A tyrosine on a strand of the target, a PqqD family protein from an unclassified Sphingomonas, sits where two helices of a 91-residue minibinder meet it. Beside it are hydrophobic strand residues and a glutamate, with a loop and helices farther along.

Target: MTLTRAEGWLVASVSDEILMLNIERGEYVGLNETGAVIWELLETPQTIEQLVASLLTRFEVDAVQATAEVNAFIEQAMQKGMVQQR

Starting binder: SKQEFFEEFAKYVKENSFEFDYSLGIYKPRGKNEYLKKIYDLNYRLLLLEDDEILEEFVEKFEEFVELEDEEEKAELHEEIVEEFEEKLEQ

Nothing here is measured: the structures are computed, and every effect on binding is presumably a model's reasonable guess. All swaps are in the binder, and each variant is compared with the baseline, the best design so far.

## Variant 1: P29L, Y44I

Binder Pro29, in strand 2, has no steady contact, while Tyr44, in helix 2, touches target Leu21, Ile23 and Gly26 and hydrogen-bonds to the Ile23 backbone. Following both swaps, the complex shows greatly improved predicted binding and becomes the baseline.

Leu29 packs against target Leu19, Tyr28 and Val29 and pairs backbones with Tyr28, plausibly because it has the amide hydrogen that proline lacks. Binder Ile44 trades its hydrogen bond for packing on target Tyr28. Either swap could be responsible.

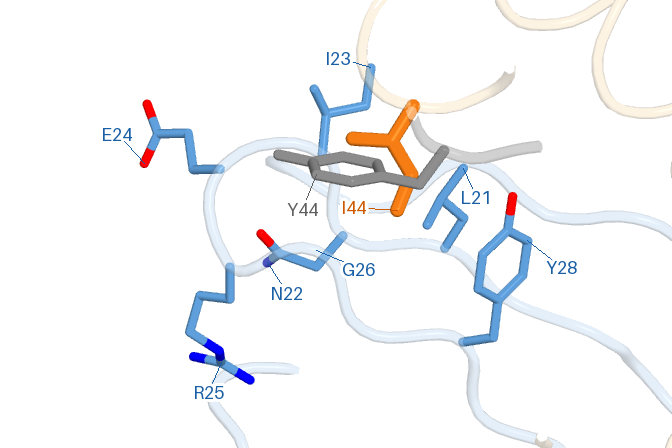
Y44I near target Leu21, Ile23, Gly26 and Tyr28, with the old side chain gray, the new one orange and the target blue. These views use one predicted model apiece and draw its polar contacts as dashes; only those that persist from model to model count as bonds in the text.

## Variant 2: L24N, G25F

In the binder's loop, Leu24 touches target Ala72 and Gln76, and Gly25 pairs backbones with target Asn32. The swaps are a large predicted loss for binding.

Asn24 bonds to target Asn32, and Phe25 reaches target Thr34, Glu69 and Phe73. However, binder Leu29 loses its backbone bond, so the loop may gain at the strand's expense.

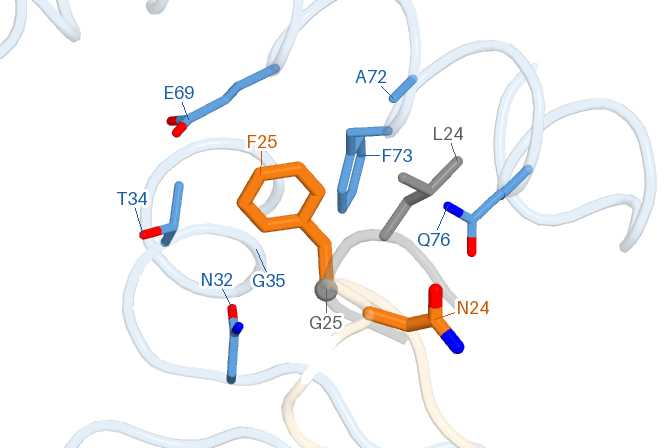
G25F and L24N near target Asn32, Thr34, Glu69 and Phe73.

## Variant 3: K14A, Y40F

Binder Lys14 forms a salt bridge with target Glu17, and Tyr40 packs and makes a backbone hydrogen bond with target Tyr28. The computed binding call is much weakened relative to the baseline.

Phe40 keeps those contacts, but Ala14 only touches target Val14, and binder Leu29 loses its backbone bond. The missing salt bridge is a plausible cause.

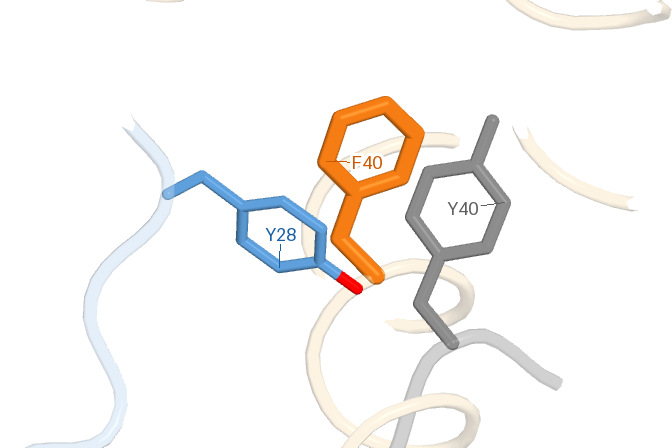
Y40F beside target Tyr28.

## Variant 4: Y22F

Binder Tyr22, in strand 1, has no steady target contact in this baseline. According to the prediction, Y22F makes the binder far worse at holding the target.

Phe22 makes no steady contact either, and binder Leu29 again loses its backbone bond, suggesting an indirect effect.

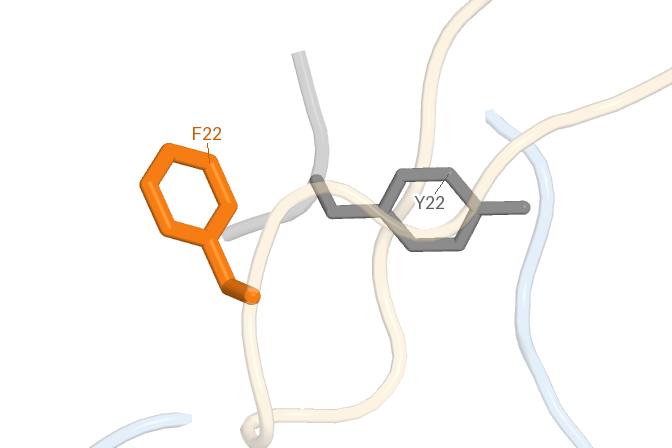
Y22F, with no target residue close enough to draw.

## Variant 5: F9S, L24D, L29F, I44F

Binder Phe9, Leu29 and Ile44 all touch target Tyr28, while Leu24 lies against target Ala72 and Gln76. Predicted binding after these swaps is far worse than the baseline's.

No reliable pose emerges. Reshaping so much around the target tyrosine may spoil the fit.

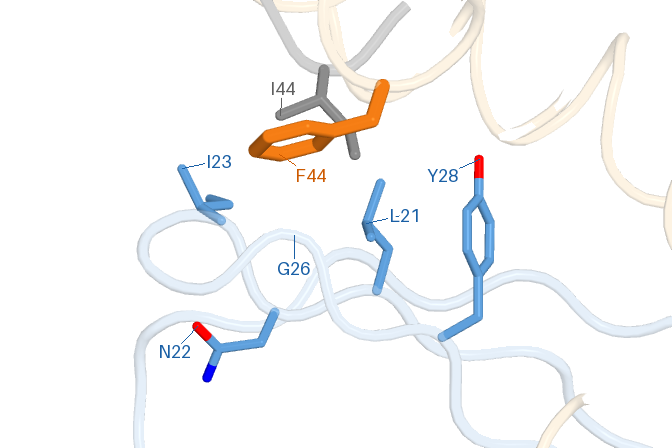
I44F near target Leu21, Ile23 and Tyr28.

## Variant 6: Y22F, L24N, G25F, K28I

Binder Tyr22 lacks steady contacts, Leu24 and Gly25 meet target Ala72, Gln76 and Asn32, and Lys28 sits near the like-charged target Lys80. Following these swaps, the complex shows improved modelled binding, and all four carry forward.

Phe22 now packs on target Gln76, Gln79 and Lys80, Asn24 bonds to target Asn32, and Phe25 covers target Thr34, Glu69, Ala72 and Phe73. Ile28 only grazes the target but removes the charge clash. The other swaps scored as losses earlier, so charge relief or the combination may explain the reversal.

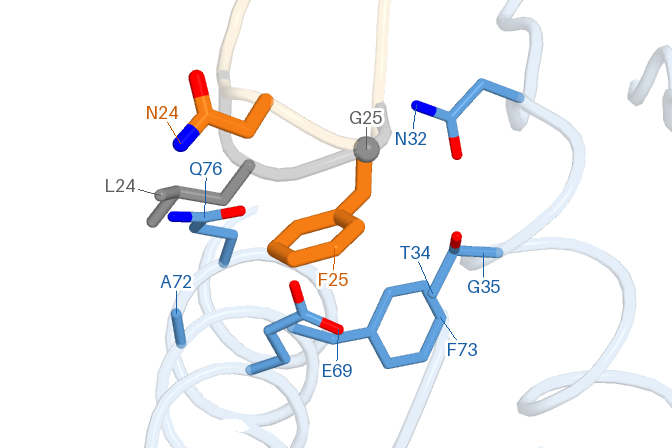
G25F and L24N near target Asn32, Glu69, Ala72 and Phe73.

## Variant 7: L47A

Binder Leu47, in helix 2, rests on target Leu10 and Ile23. L47A is predicted to be roughly binding-neutral and is not kept.

Ala47 just brushes target Ile23, so this packing seems dispensable.

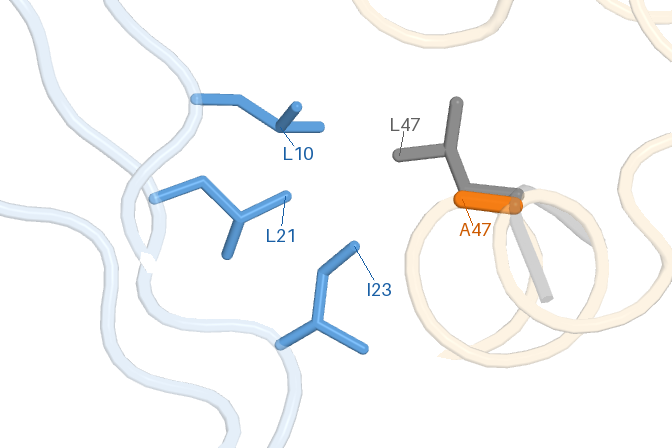
L47A near target Leu10, Leu21 and Ile23.

## Variant 8: A10D, N24A, F25H, Y27K

Binder Ala10 touches target Leu19, Asn24 and Phe25 bond to target Asn32, and Tyr27 bonds to target Glu17 and Gly30. The predicted call is binding much weaker than the baseline's.

The pose is uncertain. Putting charge against hydrophobic surface, as Asp10 would, is one possible cost.

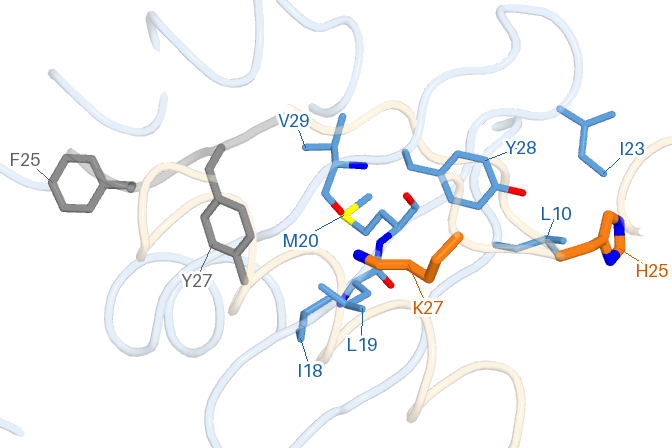
F25H and Y27K, overlaid on the earlier pose, with target Leu19, Tyr28 and Val29.

## Variant 9: F6Y, K14R

Binder Phe6 nestles among target Leu10, Val11, Ala12, Leu19, Met20, Leu21 and Tyr28, and Lys14 pairs with target Glu17. In the model, these swaps make the binder far worse at holding the target.

The complex cannot be placed confidently. Arginine retains the charge, so an added hydroxyl in the hydrophobic pocket may be the problem.

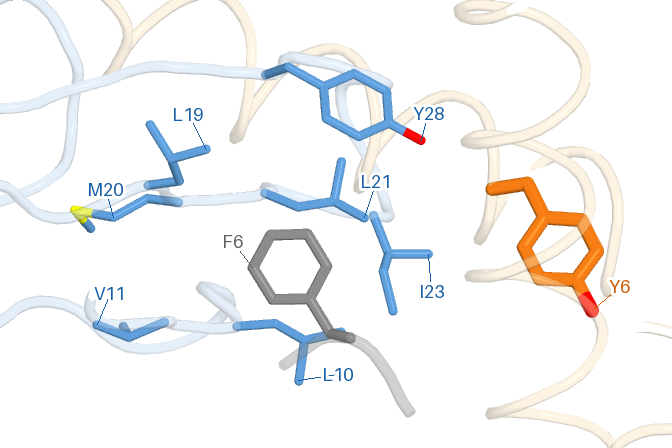
F6Y, overlaid on the earlier pose, among target Leu10, Leu19, Leu21 and Tyr28.

## Variant 10: Y40A, L48V

Binder Tyr40 contacts target Tyr28, and Leu48 contacts target Ile23. Binding after both swaps is expected to fall far below the baseline's.

Ala40 keeps its contacts, Val48 scarcely reaches target Ile23, and binder Lys2, Glu7 and Phe22 lose packing. Smaller side chains may loosen the whole arrangement.

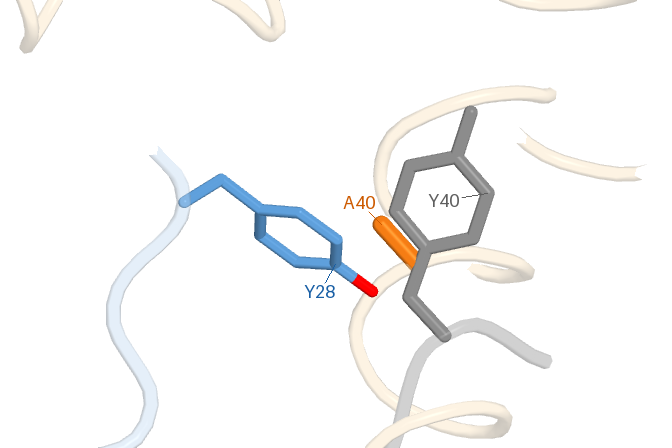
Y40A beside target Tyr28.

## Variant 11: F6I, F22M, Y40T, I44L

Binder Phe6 fills the hydrophobic pocket, Phe22 touches target Gln76, Gln79 and Lys80, and Tyr40 and Ile44 flank target Tyr28. Following these swaps, the complex shows severely impaired predicted binding.

Ile6 only skims target Val11 and Ala12, and Met22 retains just target Lys80. Thr40 loses the backbone bond, and Leu44 leaves target Tyr28. The underfilled pocket probably contributes.

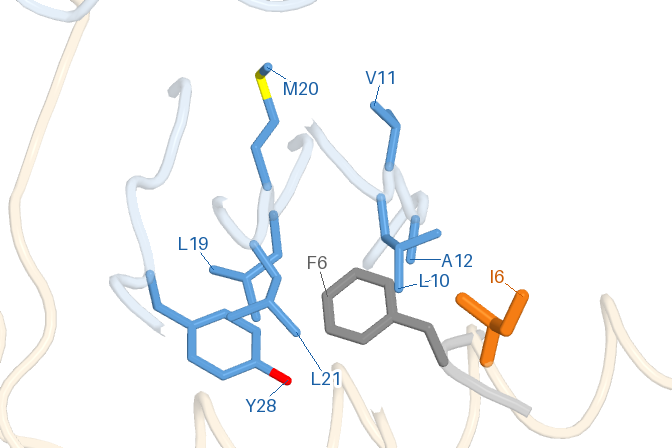
F6I among target Val11, Ala12, Leu19 and Tyr28.

## Variant 12: F6M, I28L, I44V, L47I

Binder Phe6 occupies the pocket, Ile28 grazes target Tyr28 and Lys80, and Ile44 and Leu47 share target Ile23. The set is a large computed loss for binding.

No dependable pose results. Every replacement is hydrophobic, which suggests that shape matters too.

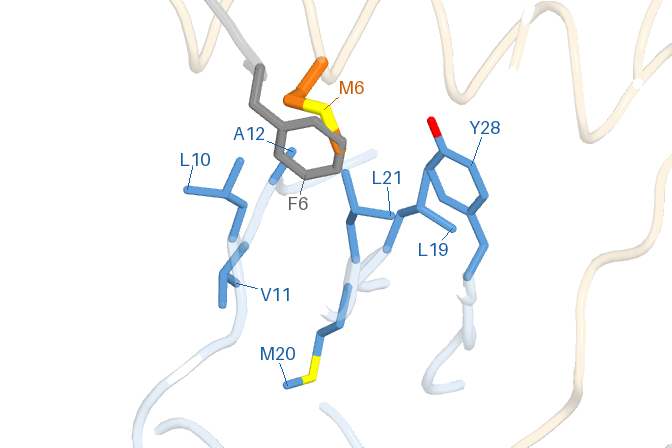
F6M among target Leu10, Leu19, Leu21 and Tyr28.

## Variant 13: K14E

Binder Lys14, in helix 1, makes the salt bridge to target Glu17. For K14E, the modelled call is much weakened binding.

The pose becomes unreliable, likely because attraction turns into repulsion between two glutamates.

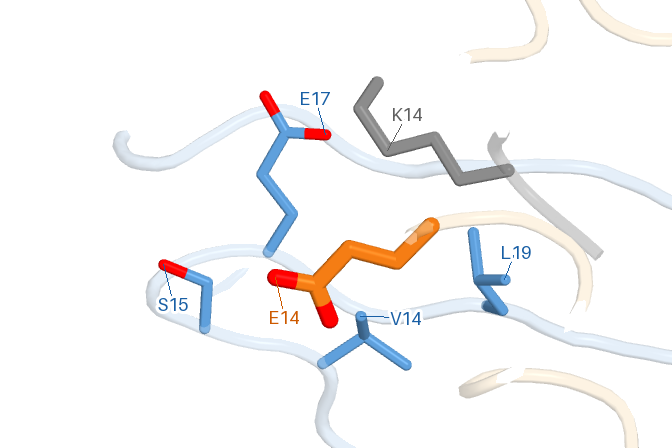
K14E, overlaid on the earlier pose, near target Val14 and Glu17.

## Variant 14: Q3E, F25P, I26V, L29I

Binder Gln3 bonds to the target Val11 backbone, Phe25 covers target Thr34 and Phe73, Ile26 touches target Leu31, Gln76, Ala77 and Met82, and Leu29 pairs with target Tyr28. The prediction makes this variant far worse at holding the target.

Val26 and Ile29 stay well packed. Glu3 loses the hydrogen bond and Pro25 abandons target Thr34 and Glu69, and either change could matter.

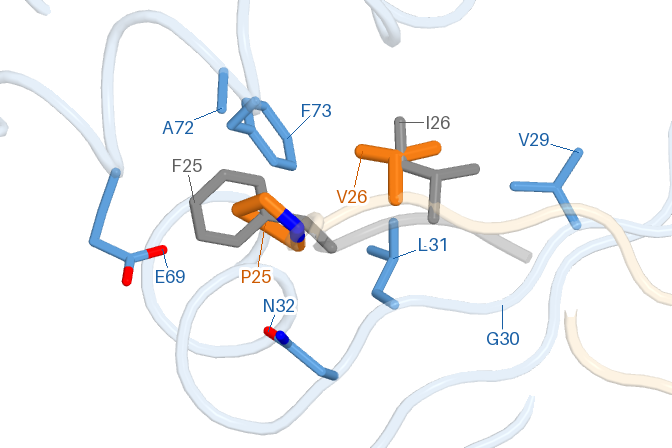
F25P and I26V near target Leu31, Asn32, Ala72 and Phe73.

## Variant 15: F65I

Binder Phe65, in helix 3, has no steady target contact. Predicted binding after F65I is worse than the baseline's.

Ile65 also stays clear, yet binder Phe6 loses touch with target Tyr28. Altered packing within the binder may shift helix 1.

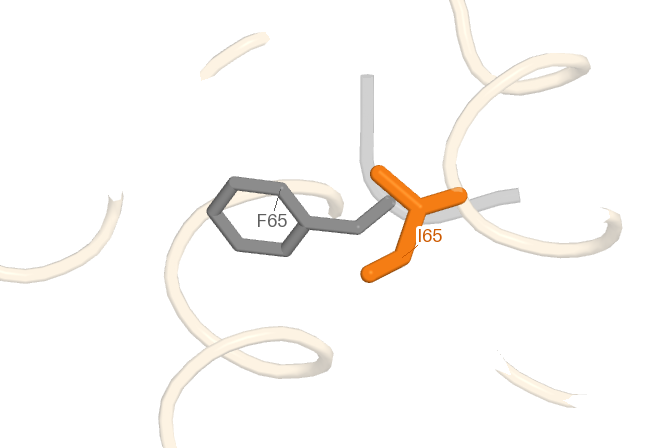
F65I, with no target residue within drawing range.

## Variant 16: I26G

Binder Ile26, in strand 2, packs against target Leu31, Gln76, Ala77 and Met82. Following I26G, the complex shows improved predicted binding and becomes the baseline.

Gly26 hardly touches target Gly30 and Leu31, but binder Phe22 gains target Val29 and Phe73, and binder Ser23 also reaches Phe73. Removing the side chain apparently lets its neighbours settle in.

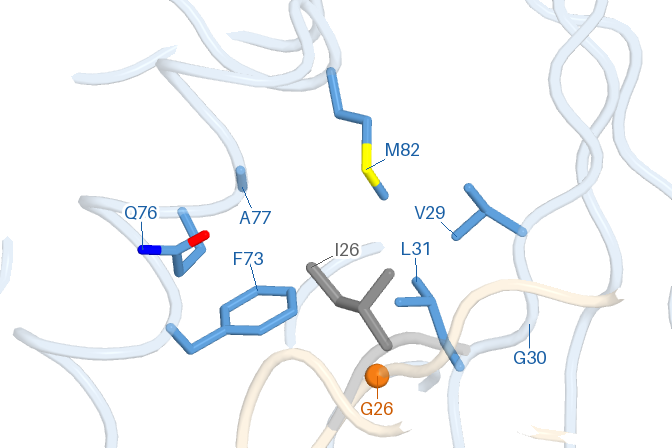
I26G near target Val29, Leu31, Phe73 and Gln76.

## Variant 17: Q3W, V13M, Y27F, Y40M

Binder Gln3, Tyr27 and Tyr40 hydrogen-bond to target Val11, Glu17 and Tyr28 respectively, and Val13 touches target Leu19. These swaps are a large expected loss for binding.

No trustworthy pose is found. Phe27 lacks a hydroxyl for target Glu17, one of several possible causes.

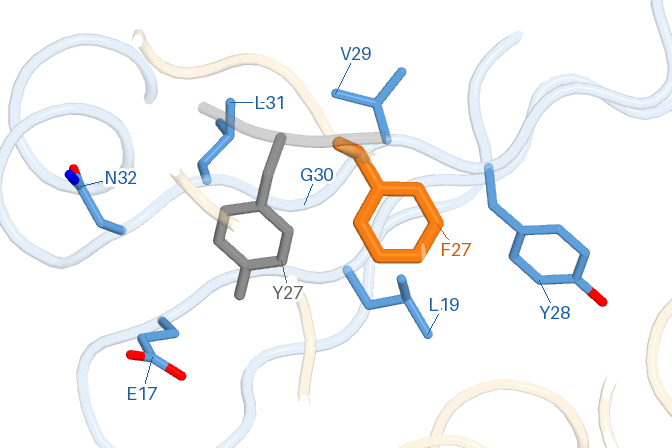
Y27F near target Glu17, Gly30 and Leu31.

## Variant 18: Q3V, E7S

Binder Gln3 bonds to the target Val11 backbone, and Glu7 rests on target Ala12. The computed call is much weaker binding than the baseline's.

Val3 and Ser7 only brush target Leu10 and Ala12 respectively. The shorter side chains probably leave this end of helix 1 poorly anchored.

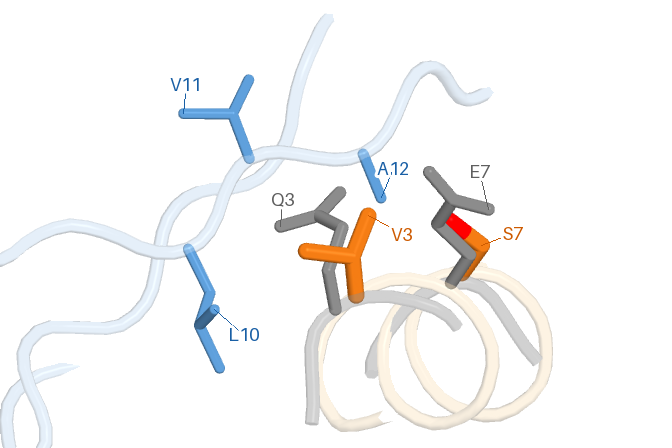
Q3V and E7S near target Leu10, Val11 and Ala12.

## Variant 19: F6L, L29F

Binder Phe6 and Leu29 both pack on target Leu19 and Tyr28. According to the prediction, the swaps leave the binder far worse at holding the target.

The placement is uncertain. Leucine may underfill the pocket, or phenylalanine may crowd the strand.

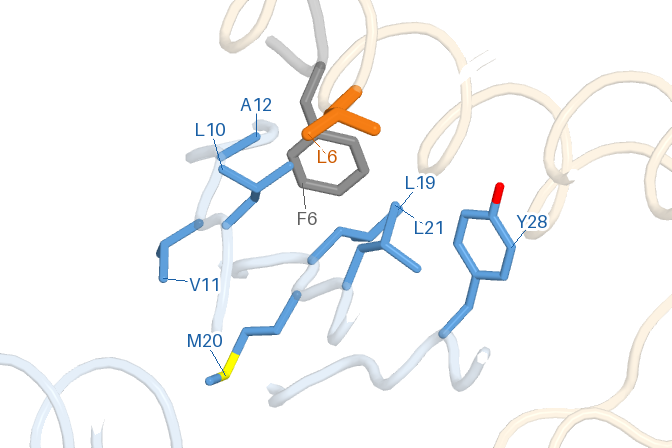
F6L, overlaid on the earlier pose, among target Leu10, Leu19, Leu21 and Tyr28.

## What the predictions favor

The best design is variant 16, carrying Y22F, L24N, G25F, I26G, K28I, P29L and Y44I. It has a confidently modelled interface and far better predicted binding than the start.

Final binder: SKQEFFEEFAKYVKENSFEFDFSNFGYILRGKNEYLKKIYDLNIRLLLLEDDEILEEFVEKFEEFVELEDEEEKAELHEEIVEEFEEKLEQ

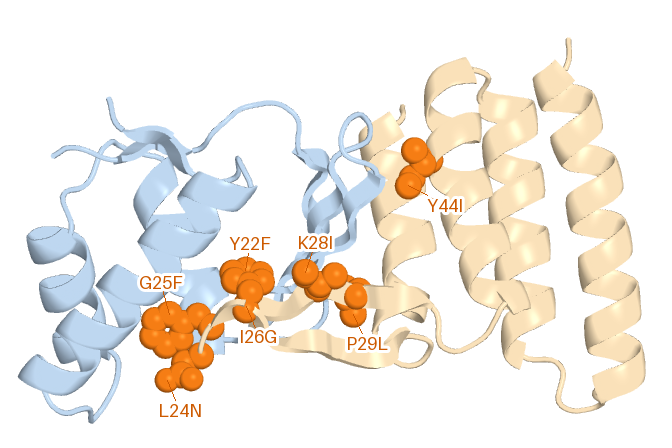
The final complex, with the target pale blue, the binder pale orange and changed side chains as orange spheres.

On the target's strands, the predictions favor binder Phe6 in the pocket beside target Leu19 and Leu21, with binder Leu29, Tyr40 and Ile44 around target Tyr28. Every variant replacing Phe6 or Tyr40 fares far worse, though always with other swaps present. The favored polar anchors are binder Lys14 and Tyr27 for target Glu17, Gln3 for the target Val11 backbone, and backbone bonds to target Tyr28, Gly30 and Asn32.

Against the target's helices, the favored arrangement combines aromatic binder Phe22 and Phe25 on target Phe73, polar Asn24 at target Glu69, a space-making Gly26 and an uncharged residue at 28. Binder position 47 tolerates alanine.

The predictions argue against negative charge facing target Glu17 and, less directly, against positive charge near target Lys80 or proline at binder position 29. They also caution against adopting the swaps at 22, 24 and 25 piecemeal, or assuming that a residue outside the interface, such as binder Phe65, is free to change.